# Mutating an antibody Fv against a virion structural protein

An isoleucine ends the chain of the target, a virion structural protein, and offers a greasy side chain for an antibody to cover. The binder is an Fv, with its heavy (HC) and light (LC) variable domains each numbered sequentially. All structures, and all gains or losses in binding, are computed rather than measured.

Target sequence: MSDSFQKQLLSGSTSGIGIPINATTSGSANTIHTAHPTNLHECWIAFCNNSANDVLVTLAIGGTGSTNLIPLTIPAGRGLVPVINGLVYTGSVAIKAWAATTGAIVAYGFVNEIVTI

Starting Fv: VH: DVQLQESGPSLVKPSQTLSLTCSVTGDTSRYLGWSWIRKFPGNRLEYMGYVFVDGQTSYNPSLKSRISITRDTSKNQYYLDLNSVTTEDTATYYCANVGLSYWGQGTLVTVSA VL: DIVLTQSPATLSVTPGNSVSLSCRASQSVKTYLHWYQQKSHESPRLLIKFASELQSGIPSRFSGSGSGTDFTLSINSVETEDFGMYFCQQDLQLPLTFGGGTKLEIK

Here is the predicted structure of the unmutated complex.
């Protein structure tokens, strides 16, 4: 038996285009990616800040409780800022985000799907 | 590779709890977890749920609070409990890895008064 | 739940001829569609994963195609050991679901 490797789009994107993070609250958080139910998803995600000011973005992974949150400030004018760098998820874990400023943050990335047995 | 074997009673009375054991032999180190699937008379397959090696579970909503899947990783045994059974729970029960590539041979459980 | 509808329910074929089995999903499953064979008194056996990838140890007369909602399992030159039940299964989302099956039988 062997693992196989297949690149996938983020589930929140249709053709690899950016996923706007327009939500400003945890209850309305935008879904960037939902991991496969049983395969492993190695996730690579970056944010771009299209505004003139630094923006606080909160990632929520697998829930919105305090232990699920990763707050980060995304600087203006820096292009693609890596925020998830090859972390692995499964079990239909959802990666969601909201931003302090609507209309500023766009998510980009991809997933390597590792089919496990 | 691994081999899976289901065991447990073949006859259960209505309202009782159906309890089955999946015993796994071989090198389990690469496996994320284990699943239970059942096949009803008439060849309909139903995915029941899984347990990951870290204890995380997922259950088919159709079984709701009736199902519990647990594990004893030191014994490589994985357990299915299905509460409050009816004759509609009569089926052949299989365990498998979560990738559904290795299946046990199945065990027929009949629910009858 | 994602419903998988298989057709035909029964398919009679003379060994040596080729057949195609259909599976239709109630919503897109992308390529997360897998095919299983189950012979009488045996457990299911994985044939095709991800719509078209032949599982190790499966004869090359089996092939799969499709994506989204419409999928086909093809058996070129059916052999006597191929008779039995065939199921499609999706794992795009929970709960994982199976099709109702196609019985392949000797004509």
């Amino acid at each position: 038996m062997s693992d196989s490797f297949q690149k996938q789009l983020l589930s929140g994107s249709t053709s690899g285009i950016g996923i706007p993070i327009n939500a400003t609250t945890s209850g309305s958080a935008n879904t960037i990616h939902t991991a496969h139910p049983t395969n492993l998803h190695e996730c690579w995600i970056a944010f771009c800040n299209n505004s003139a000011n630094d923006v606080l973005v909160t990632l929520a992974i697998g829930g919105t409780g305090s232990t699920n949150l990763i707050p980060l400030t995304i600087p203006a004018g820096r292009g693609l800022v890596p925020v998830i760098n090859g972390l692995v998820y499964t079990g239909s874990v959802a990666i969601k985000a909201w931003a302090a400023t609507t209309g500023a943050i766009v998510a980009y990335g991809f997933v390597n799907e590792i089919v496990t047995i | 590779d691994v081999q899976l074997q289901e065991s447990g009673p073949s006859l259960v009375k209505p309202s009782q709890t159906l309890s089955l054991t999946c015993s796994v032999t071989g090198d389990t180190s690469r496996y994320l977890g284990w699943s239970w699937i059942r096949k009803f008379p008439g060849n309909r397959l139903e995915y029941m749920g899984y347990v990951f090696v870290d204890g995380q579970t997922s259950y088919n909503p159709s079984l709701k609070s009736r199902i519990s899947i647990t594990r004893d990783t030191s014994k490589n045994q994985y357990y299915l409990d299905l509460n409050s059974v009816t004759t509609e729970d009569t089926a052949t029960y299989y365990c498998a890895n979560v990738g559904l590539s290795y299946w046990g041979q199945g065990t027929l459980v009949t629910v009858s008064a | 739940d994602i419903v998988l509808t298989q057709s035909p329910a029964t398919l009679s074929v003379t060994p040596g001829n080729s057949v195609s089995l259909s599976c239709r999903a109630s919503q897109s499953v992308k390529t997360y569609l897998h095919w299983y064979q189950q012979k009488s008194h045996e457990s299911p056996r994985l044939l095709i994963k991800f719509a078209s990838e032949l599982q190790s140890g499966i004869p090359s007369r089996f092939s799969g195609s499709g994506s989204g909602t419409d999928f086909t399992l093809s058996i070129n030159s059916v052999e006597t050991e191929d008779f039995g039940m065939y199921f499609c299964q999706q794992d795009l989302q929970l709960p994982l679901t199976f099709g109702g099956g196609t019985k392949l039988e000797i004509k």

Residues marked HC or LC belong to the binder, and all others to the target. The starting Fv touches the His36–Thr38 loop, the Thr90–Gly91 loop, and Glu113, Val115 and Ile117 at the C-terminal end. It serves as the initial running best.

## HC Tyr31→Phe / LC Asp91→Tyr

Will these mutations let the binder engage the target more strongly? No, much less strongly, by prediction.

HC Tyr31 in CDR-H1 rests on Ile117, while LC Asp91 in CDR-L3 lies against His36 and hydrogen-bonds to it through its own backbone. The variant has no reliable pose. A bulky ring may crowd His36, though the lost HC hydroxyl could also matter.

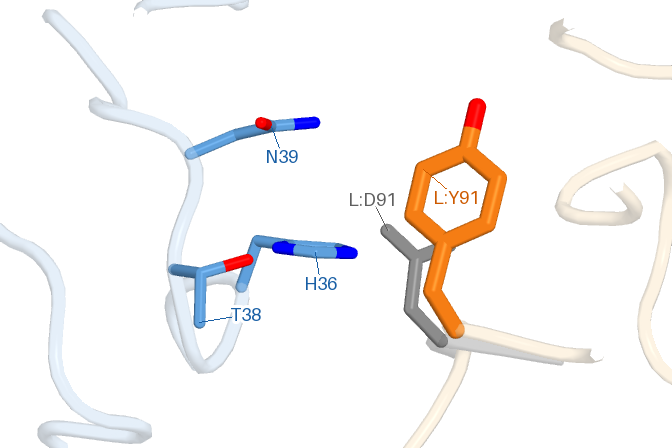
LC Asp91→Tyr near His36, Thr38 and Asn39, with the old side chain gray, the new one orange and target residues blue. These views use one predicted model apiece and draw its polar contacts as dashes; the discussion ignores those that don't recur across predictions.

## HC Tyr102→Pro / LC Tyr32→Asp

What does this pair do to binding? It is predicted to impair it severely.

LC Tyr32 in CDR-L1 lies against His36 and Glu113 and hydrogen-bonds to the latter, whereas HC Tyr102 has no lasting contact. The model cannot place the variant with confidence. Aspartate would put negative charge near Glu113, and proline may distort CDR-H3.

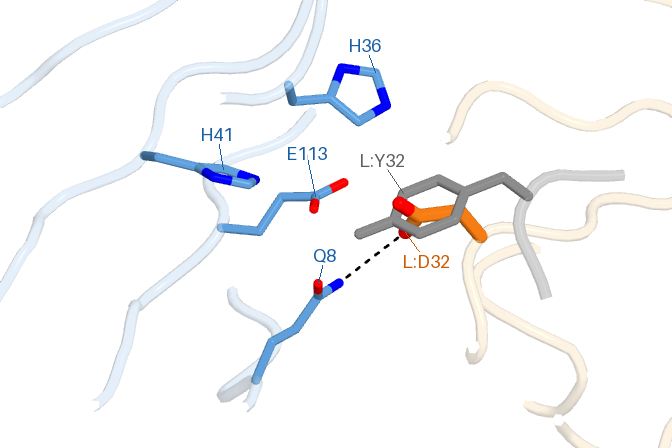
LC Tyr32→Asp with Gln8, His36, His41 and Glu113.

## HC Leu32→Met / HC Phe52→Leu

Should these mutations go into affinity maturation? No, they appear to undermine predicted binding.

HC Leu32 in CDR-H1 only grazes the target around Thr38, Leu40 and Thr116. HC Phe52 in CDR-H2 covers Thr90 and Gly91. The new pose is uncertain, but leucine may cover an exposed glycine less well than a flat ring does.

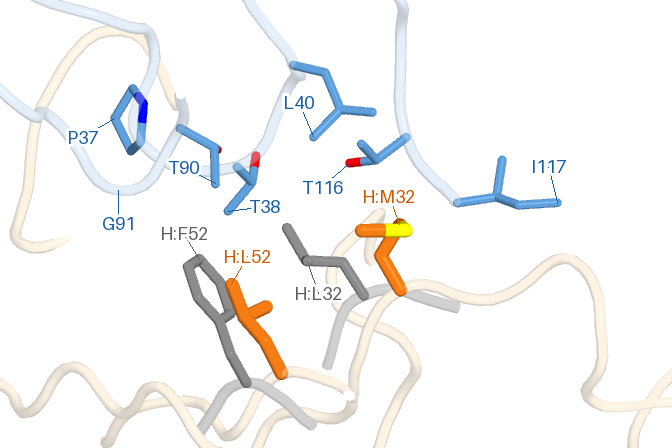
HC Leu32→Met / HC Phe52→Leu amid Thr38, Leu40, Thr90, Gly91 and Thr116.

## HC Phe52→Glu / LC Leu92→Ile

Would this be a step forward or backward? The model indicates a long step backward.

The ring over Thr90 and Gly91 gives way to a carboxylate, while the LC mutation alters a CDR-L3 residue that just brushes Pro37. No dependable pose emerges. Burying a charge against that uncharged loop is plausibly the greater cost.

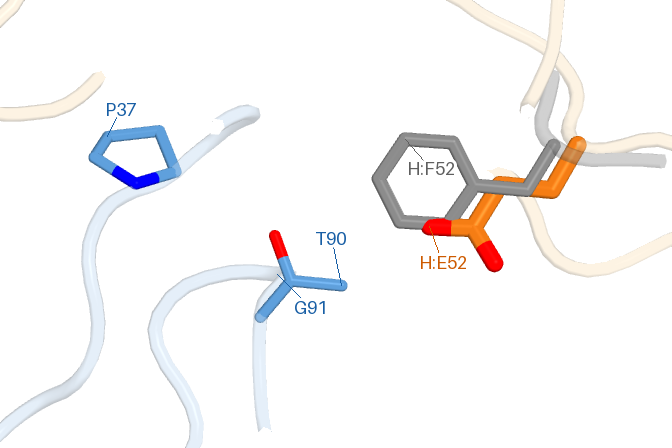
HC Phe52→Glu, laid onto the earlier design's pose, with Pro37, Thr90 and Gly91.

## HC Leu32→Arg / HC Gly99→Gln

Is this variant worth synthesizing for tighter binding? Likely yes: predicted binding improves, and it becomes the running best.

Both old residues hardly reach the target. HC Arg32 now hydrogen-bonds to the Thr38 backbone and to Thr116, and leans on Leu40. HC Gln99 in CDR-H3 bonds to the Thr38 backbone and Asn39 while touching Thr116 and Ile117. Elsewhere, HC Arg30 meets Ile117 and LC Tyr32 bonds to Gln8. Long side chains with polar tips seem to bridge a gap here, though their separate contributions are unknown.

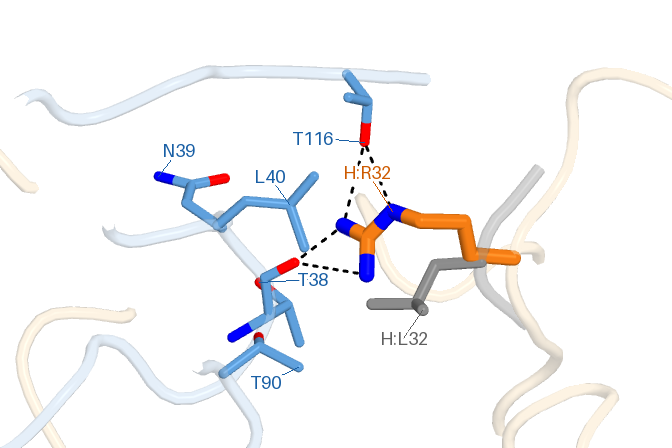
HC Leu32→Arg with Thr38, Asn39, Leu40, Thr90 and Thr116.

## HC Tyr31→Arg / LC Leu96→Pro

How would one expect this variant to compare with the running best? Far weaker binding is anticipated.

HC Tyr31 sits on Ile117, and LC Leu96 in CDR-L3 makes no consistent contact. The variant's placement is unresolved. Arginine would make three in a row in CDR-H1, crowding positive charge, and proline might reshape CDR-L3.

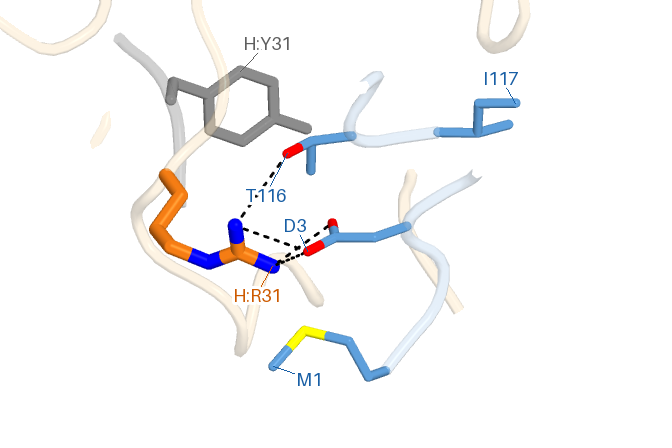
HC Tyr31→Arg with Met1, Asp3, Thr116 and Ile117.

## HC Gln99→Glu / LC Leu94→Tyr

Will this pair strengthen the binder's hold? No, the computed hold is far weaker.

HC Gln99 bonds to the Thr38 backbone and Asn39, and LC Leu94 in CDR-L3 rests on Pro37. The variant yields no trustworthy pose. Glutamate lacks the amide's ability to donate hydrogen bonds, and tyrosine may be too large beside Pro37.

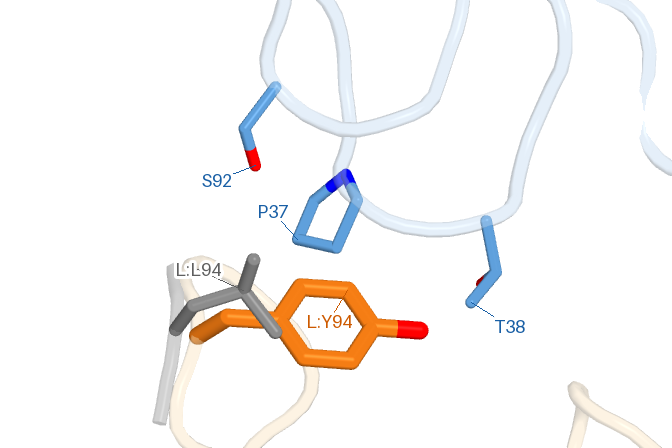
LC Leu94→Tyr, laid onto the earlier design's pose, with Pro37, Thr38 and Ser92.

## HC Arg30→Lys / HC Phe52→Tyr

How do these conservative mutations affect binding? They sharply impair it in the prediction.

In the running best, HC Arg30 bonds to the Met1 backbone and touches Ile117, while HC Phe52 covers Thr90 and Gly91. No convincing pose remains. Lysine offers fewer hydrogen-bond donors, and tyrosine's hydroxyl may not fit, but neither effect is isolated.

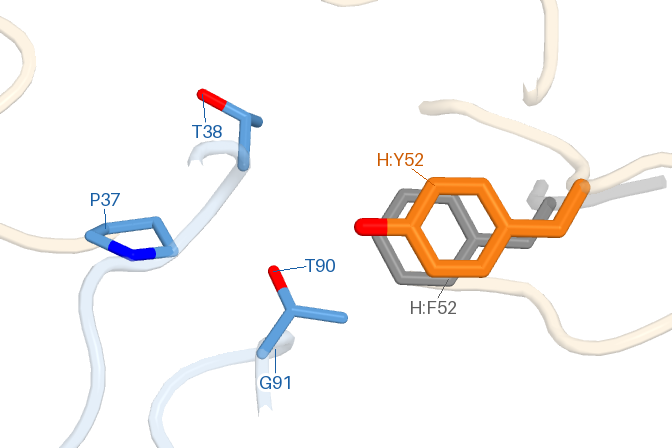
HC Phe52→Tyr with Pro37, Thr38, Thr90 and Gly91.

## HC Ser101→Ala / LC Leu96→Phe

Does this pair belong in affinity maturation? Yes, it boosts modelled binding and is carried forward.

Neither old residue keeps a contact. HC Ala101 in CDR-H3 now meets Ile117, and LC Phe96 reaches Pro37 and Thr38. HC Tyr102 and framework LC Lys49 also close around Ile117, replacing HC Arg30 and HC Tyr31 there. HC Arg30 picks up Thr116, and HC Gln99 loses its Asn39 bond. The added nonpolar contact probably outweighs these losses.

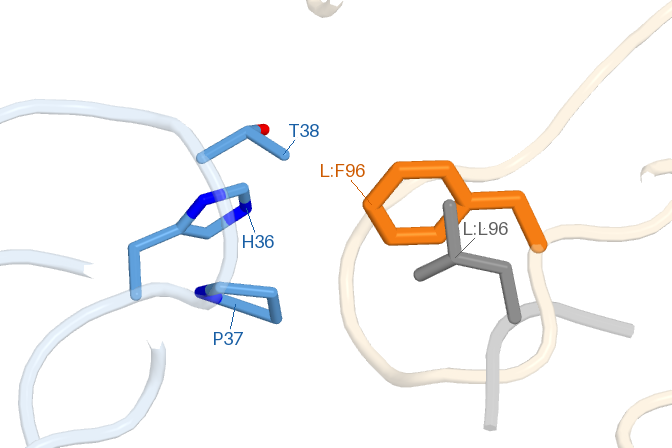
LC Leu96→Phe with His36, Pro37 and Thr38.

## HC Ala101→Pro / LC Leu92→Lys

Which way does this pair move the binder? Backward, as predicted binding worsens.

HC Pro101 loses alanine's contact with Ile117. HC Gln99 and HC Tyr102 also leave that residue, with the glutamine gaining Val115. LC Lys92 skims His36 and Pro37 just as leucine does, so the likelier cause is proline disturbing CDR-H3.

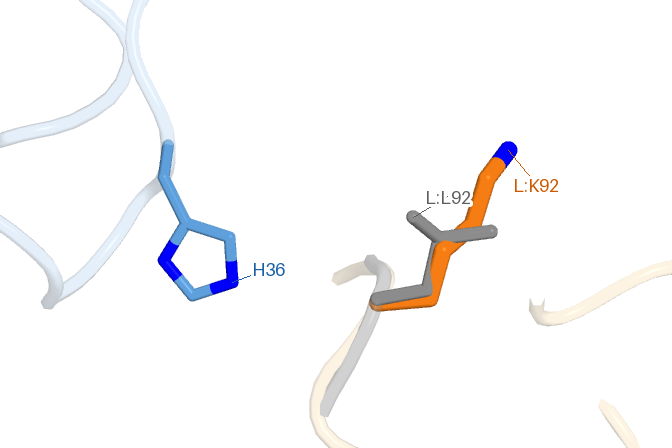
LC Leu92→Lys beside His36.

## HC Gln99→Phe / HC Tyr102→Val

Would this variant repay synthesis? No, it is expected to bind worse.

HC Phe99 touches Met1, Val115 and Ile117 but lacks glutamine's bond to the Thr38 backbone. HC Val102 loses tyrosine's contact with Ile117, and HC Ala101 slips off it too, although HC Tyr31 returns there. Contacts with Gly91 and Thr116 are also lost. The new hydrophobic surface apparently fails to compensate.

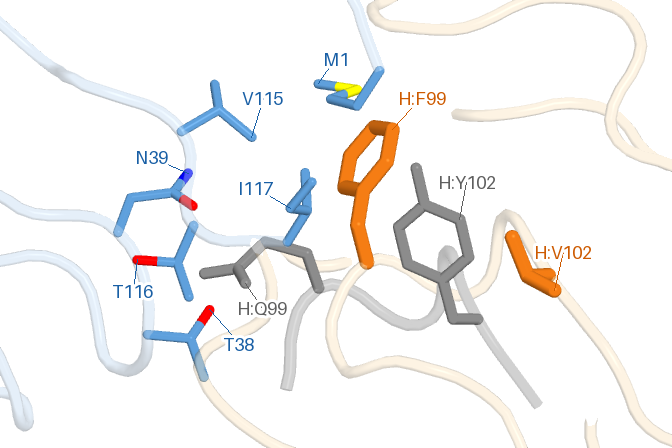
HC Gln99→Phe / HC Tyr102→Val with Met1, Thr38, Asn39, Val115, Thr116 and Ile117.

## LC Phe50→Met / LC Asp91→Glu

Would one anticipate better or poorer binding than the running best? Poorer binding is predicted.

In CDR-L2, LC Met50 gives up phenylalanine's contact with Val115 and merely grazes Gln6. LC Glu91 keeps the backbone bond to His36 and also leans on that residue. HC Tyr102 gains Met1, but HC Phe52 leaves Thr90 and Gly91, and HC Arg30 leaves Thr116. These HC losses suggest that the whole Fv shifts unfavorably.

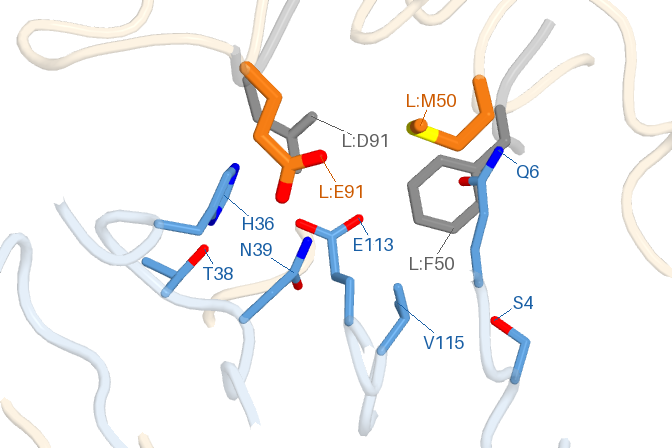
LC Phe50→Met / LC Asp91→Glu with Ser4, Gln6, His36, Thr38, Asn39, Glu113 and Val115.

## HC Val98→Leu / LC Glu53→Thr

Will these mutations let the Fv engage more strongly? Yes, according to the model, and this becomes the running best.

HC Leu98 in CDR-H3 rests on Thr38 as valine does, and HC Gln99 regains its Asn39 bond. In CDR-L2, glutamate's faint contact with Ser4 disappears. Leucine may seat CDR-H3 better, or removing a negative charge may help.

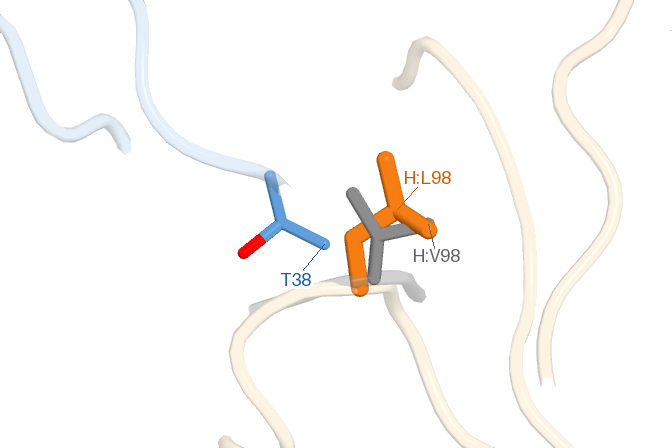
HC Val98→Leu beside Thr38.

## HC Val53→Asn / LC Phe50→Pro

What effect does this pair have on binding? It enhances predicted binding, and both mutations are kept.

HC position 53 in CDR-H2 has no stable contact before or after. LC Pro50 abandons Val115, and HC Gln99 leaves Ile117. The contacts do not explain the gain, but they show that the ring on Val115 is dispensable in this design.

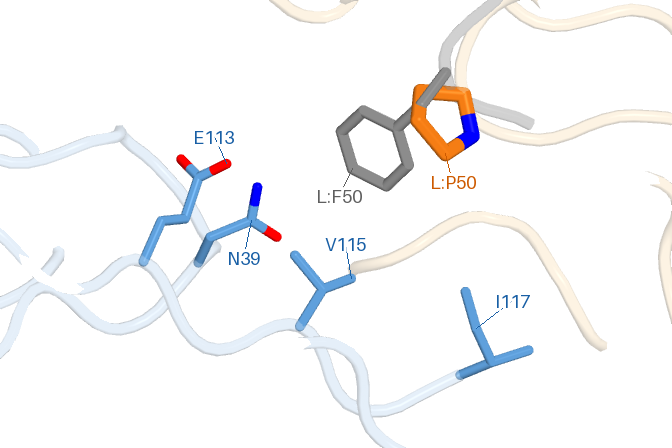
LC Phe50→Pro with Asn39, Glu113, Val115 and Ile117.

## HC Tyr102→Phe / LC Tyr32→Ala

Should this pair enter affinity maturation? No, it weakens computed binding.

HC Phe102 keeps Ile117 but loses Met1. LC Ala32 forfeits tyrosine's hydrogen bonds to Gln8 and Glu113 and its packing against His36 and Glu113. LC Thr31 gains a bond to Gln6, while HC Arg30 leaves Thr116. Losing the LC tyrosine is probably the larger cost.

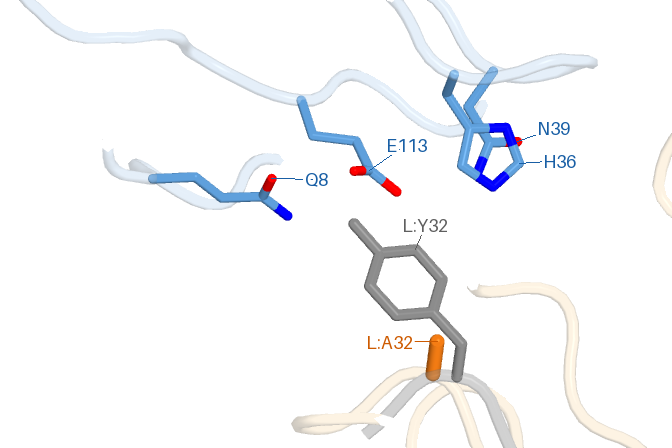
LC Tyr32→Ala with Gln8, His36, Asn39 and Glu113.

## The best design overall

The best design carries HC Leu32→Arg / Val53→Asn / Val98→Leu / Gly99→Gln / Ser101→Ala and LC Phe50→Pro / Glu53→Thr / Leu96→Phe. It is predicted to bind far better than the starting Fv, with a confidently modelled interface.

Final Fv: VH: DVQLQESGPSLVKPSQTLSLTCSVTGDTSRYRGWSWIRKFPGNRLEYMGYVFNDGQTSYNPSLKSRISITRDTSKNQYYLDLNSVTTEDTATYYCANLQLAYWGQGTLVTVSA VL: DIVLTQSPATLSVTPGNSVSLSCRASQSVKTYLHWYQQKSHESPRLLIKPASTLQSGIPSRFSGSGSGTDFTLSINSVETEDFGMYFCQQDLQLPFTFGGGTKLEIK

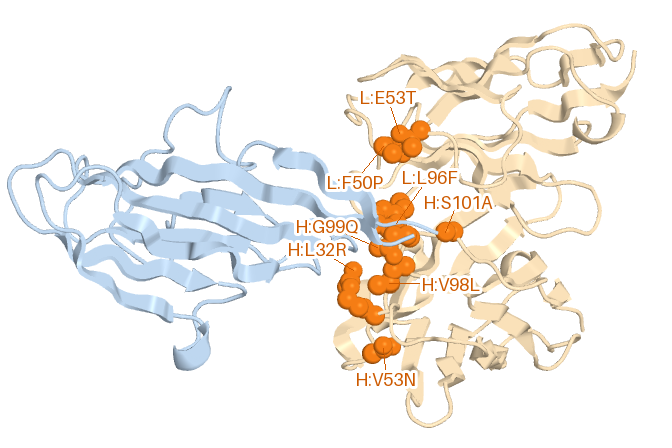
The whole final complex, with the target pale blue, the binder pale orange and side chains that differ from the start as orange spheres.

## What this target wants

Because mutations come in pairs, preferences at single positions are inferences. Along the His36–Leu40 loop, the predictions favor long hydrogen-bond donors, HC Arg32 and HC Gln99, reaching the Thr38 backbone. They also favor covering Pro37 and Thr38 with nonpolar or aromatic residues: HC Tyr50, HC Leu98, LC Leu94 and LC Phe96. LC Asp91 supplies a backbone bond to His36.

Ile117 suits a small HC Ala101 flanked by HC Tyr102 and LC Lys49. Thr90 and Gly91 suit the plain ring of HC Phe52, while Gln8 and Glu113 suit the hydroxyl-bearing ring of LC Tyr32. Near the target's N-terminus, HC Arg30 forms a salt bridge with Asp3 and HC Tyr31 rests on Met1.

The predictions argue against replacing HC Phe52, HC Gln99 or LC Tyr32, enlarging LC Asp91, or putting proline at HC positions 101 and 102. Every predicted gain involves at least one position that previously made little or no contact.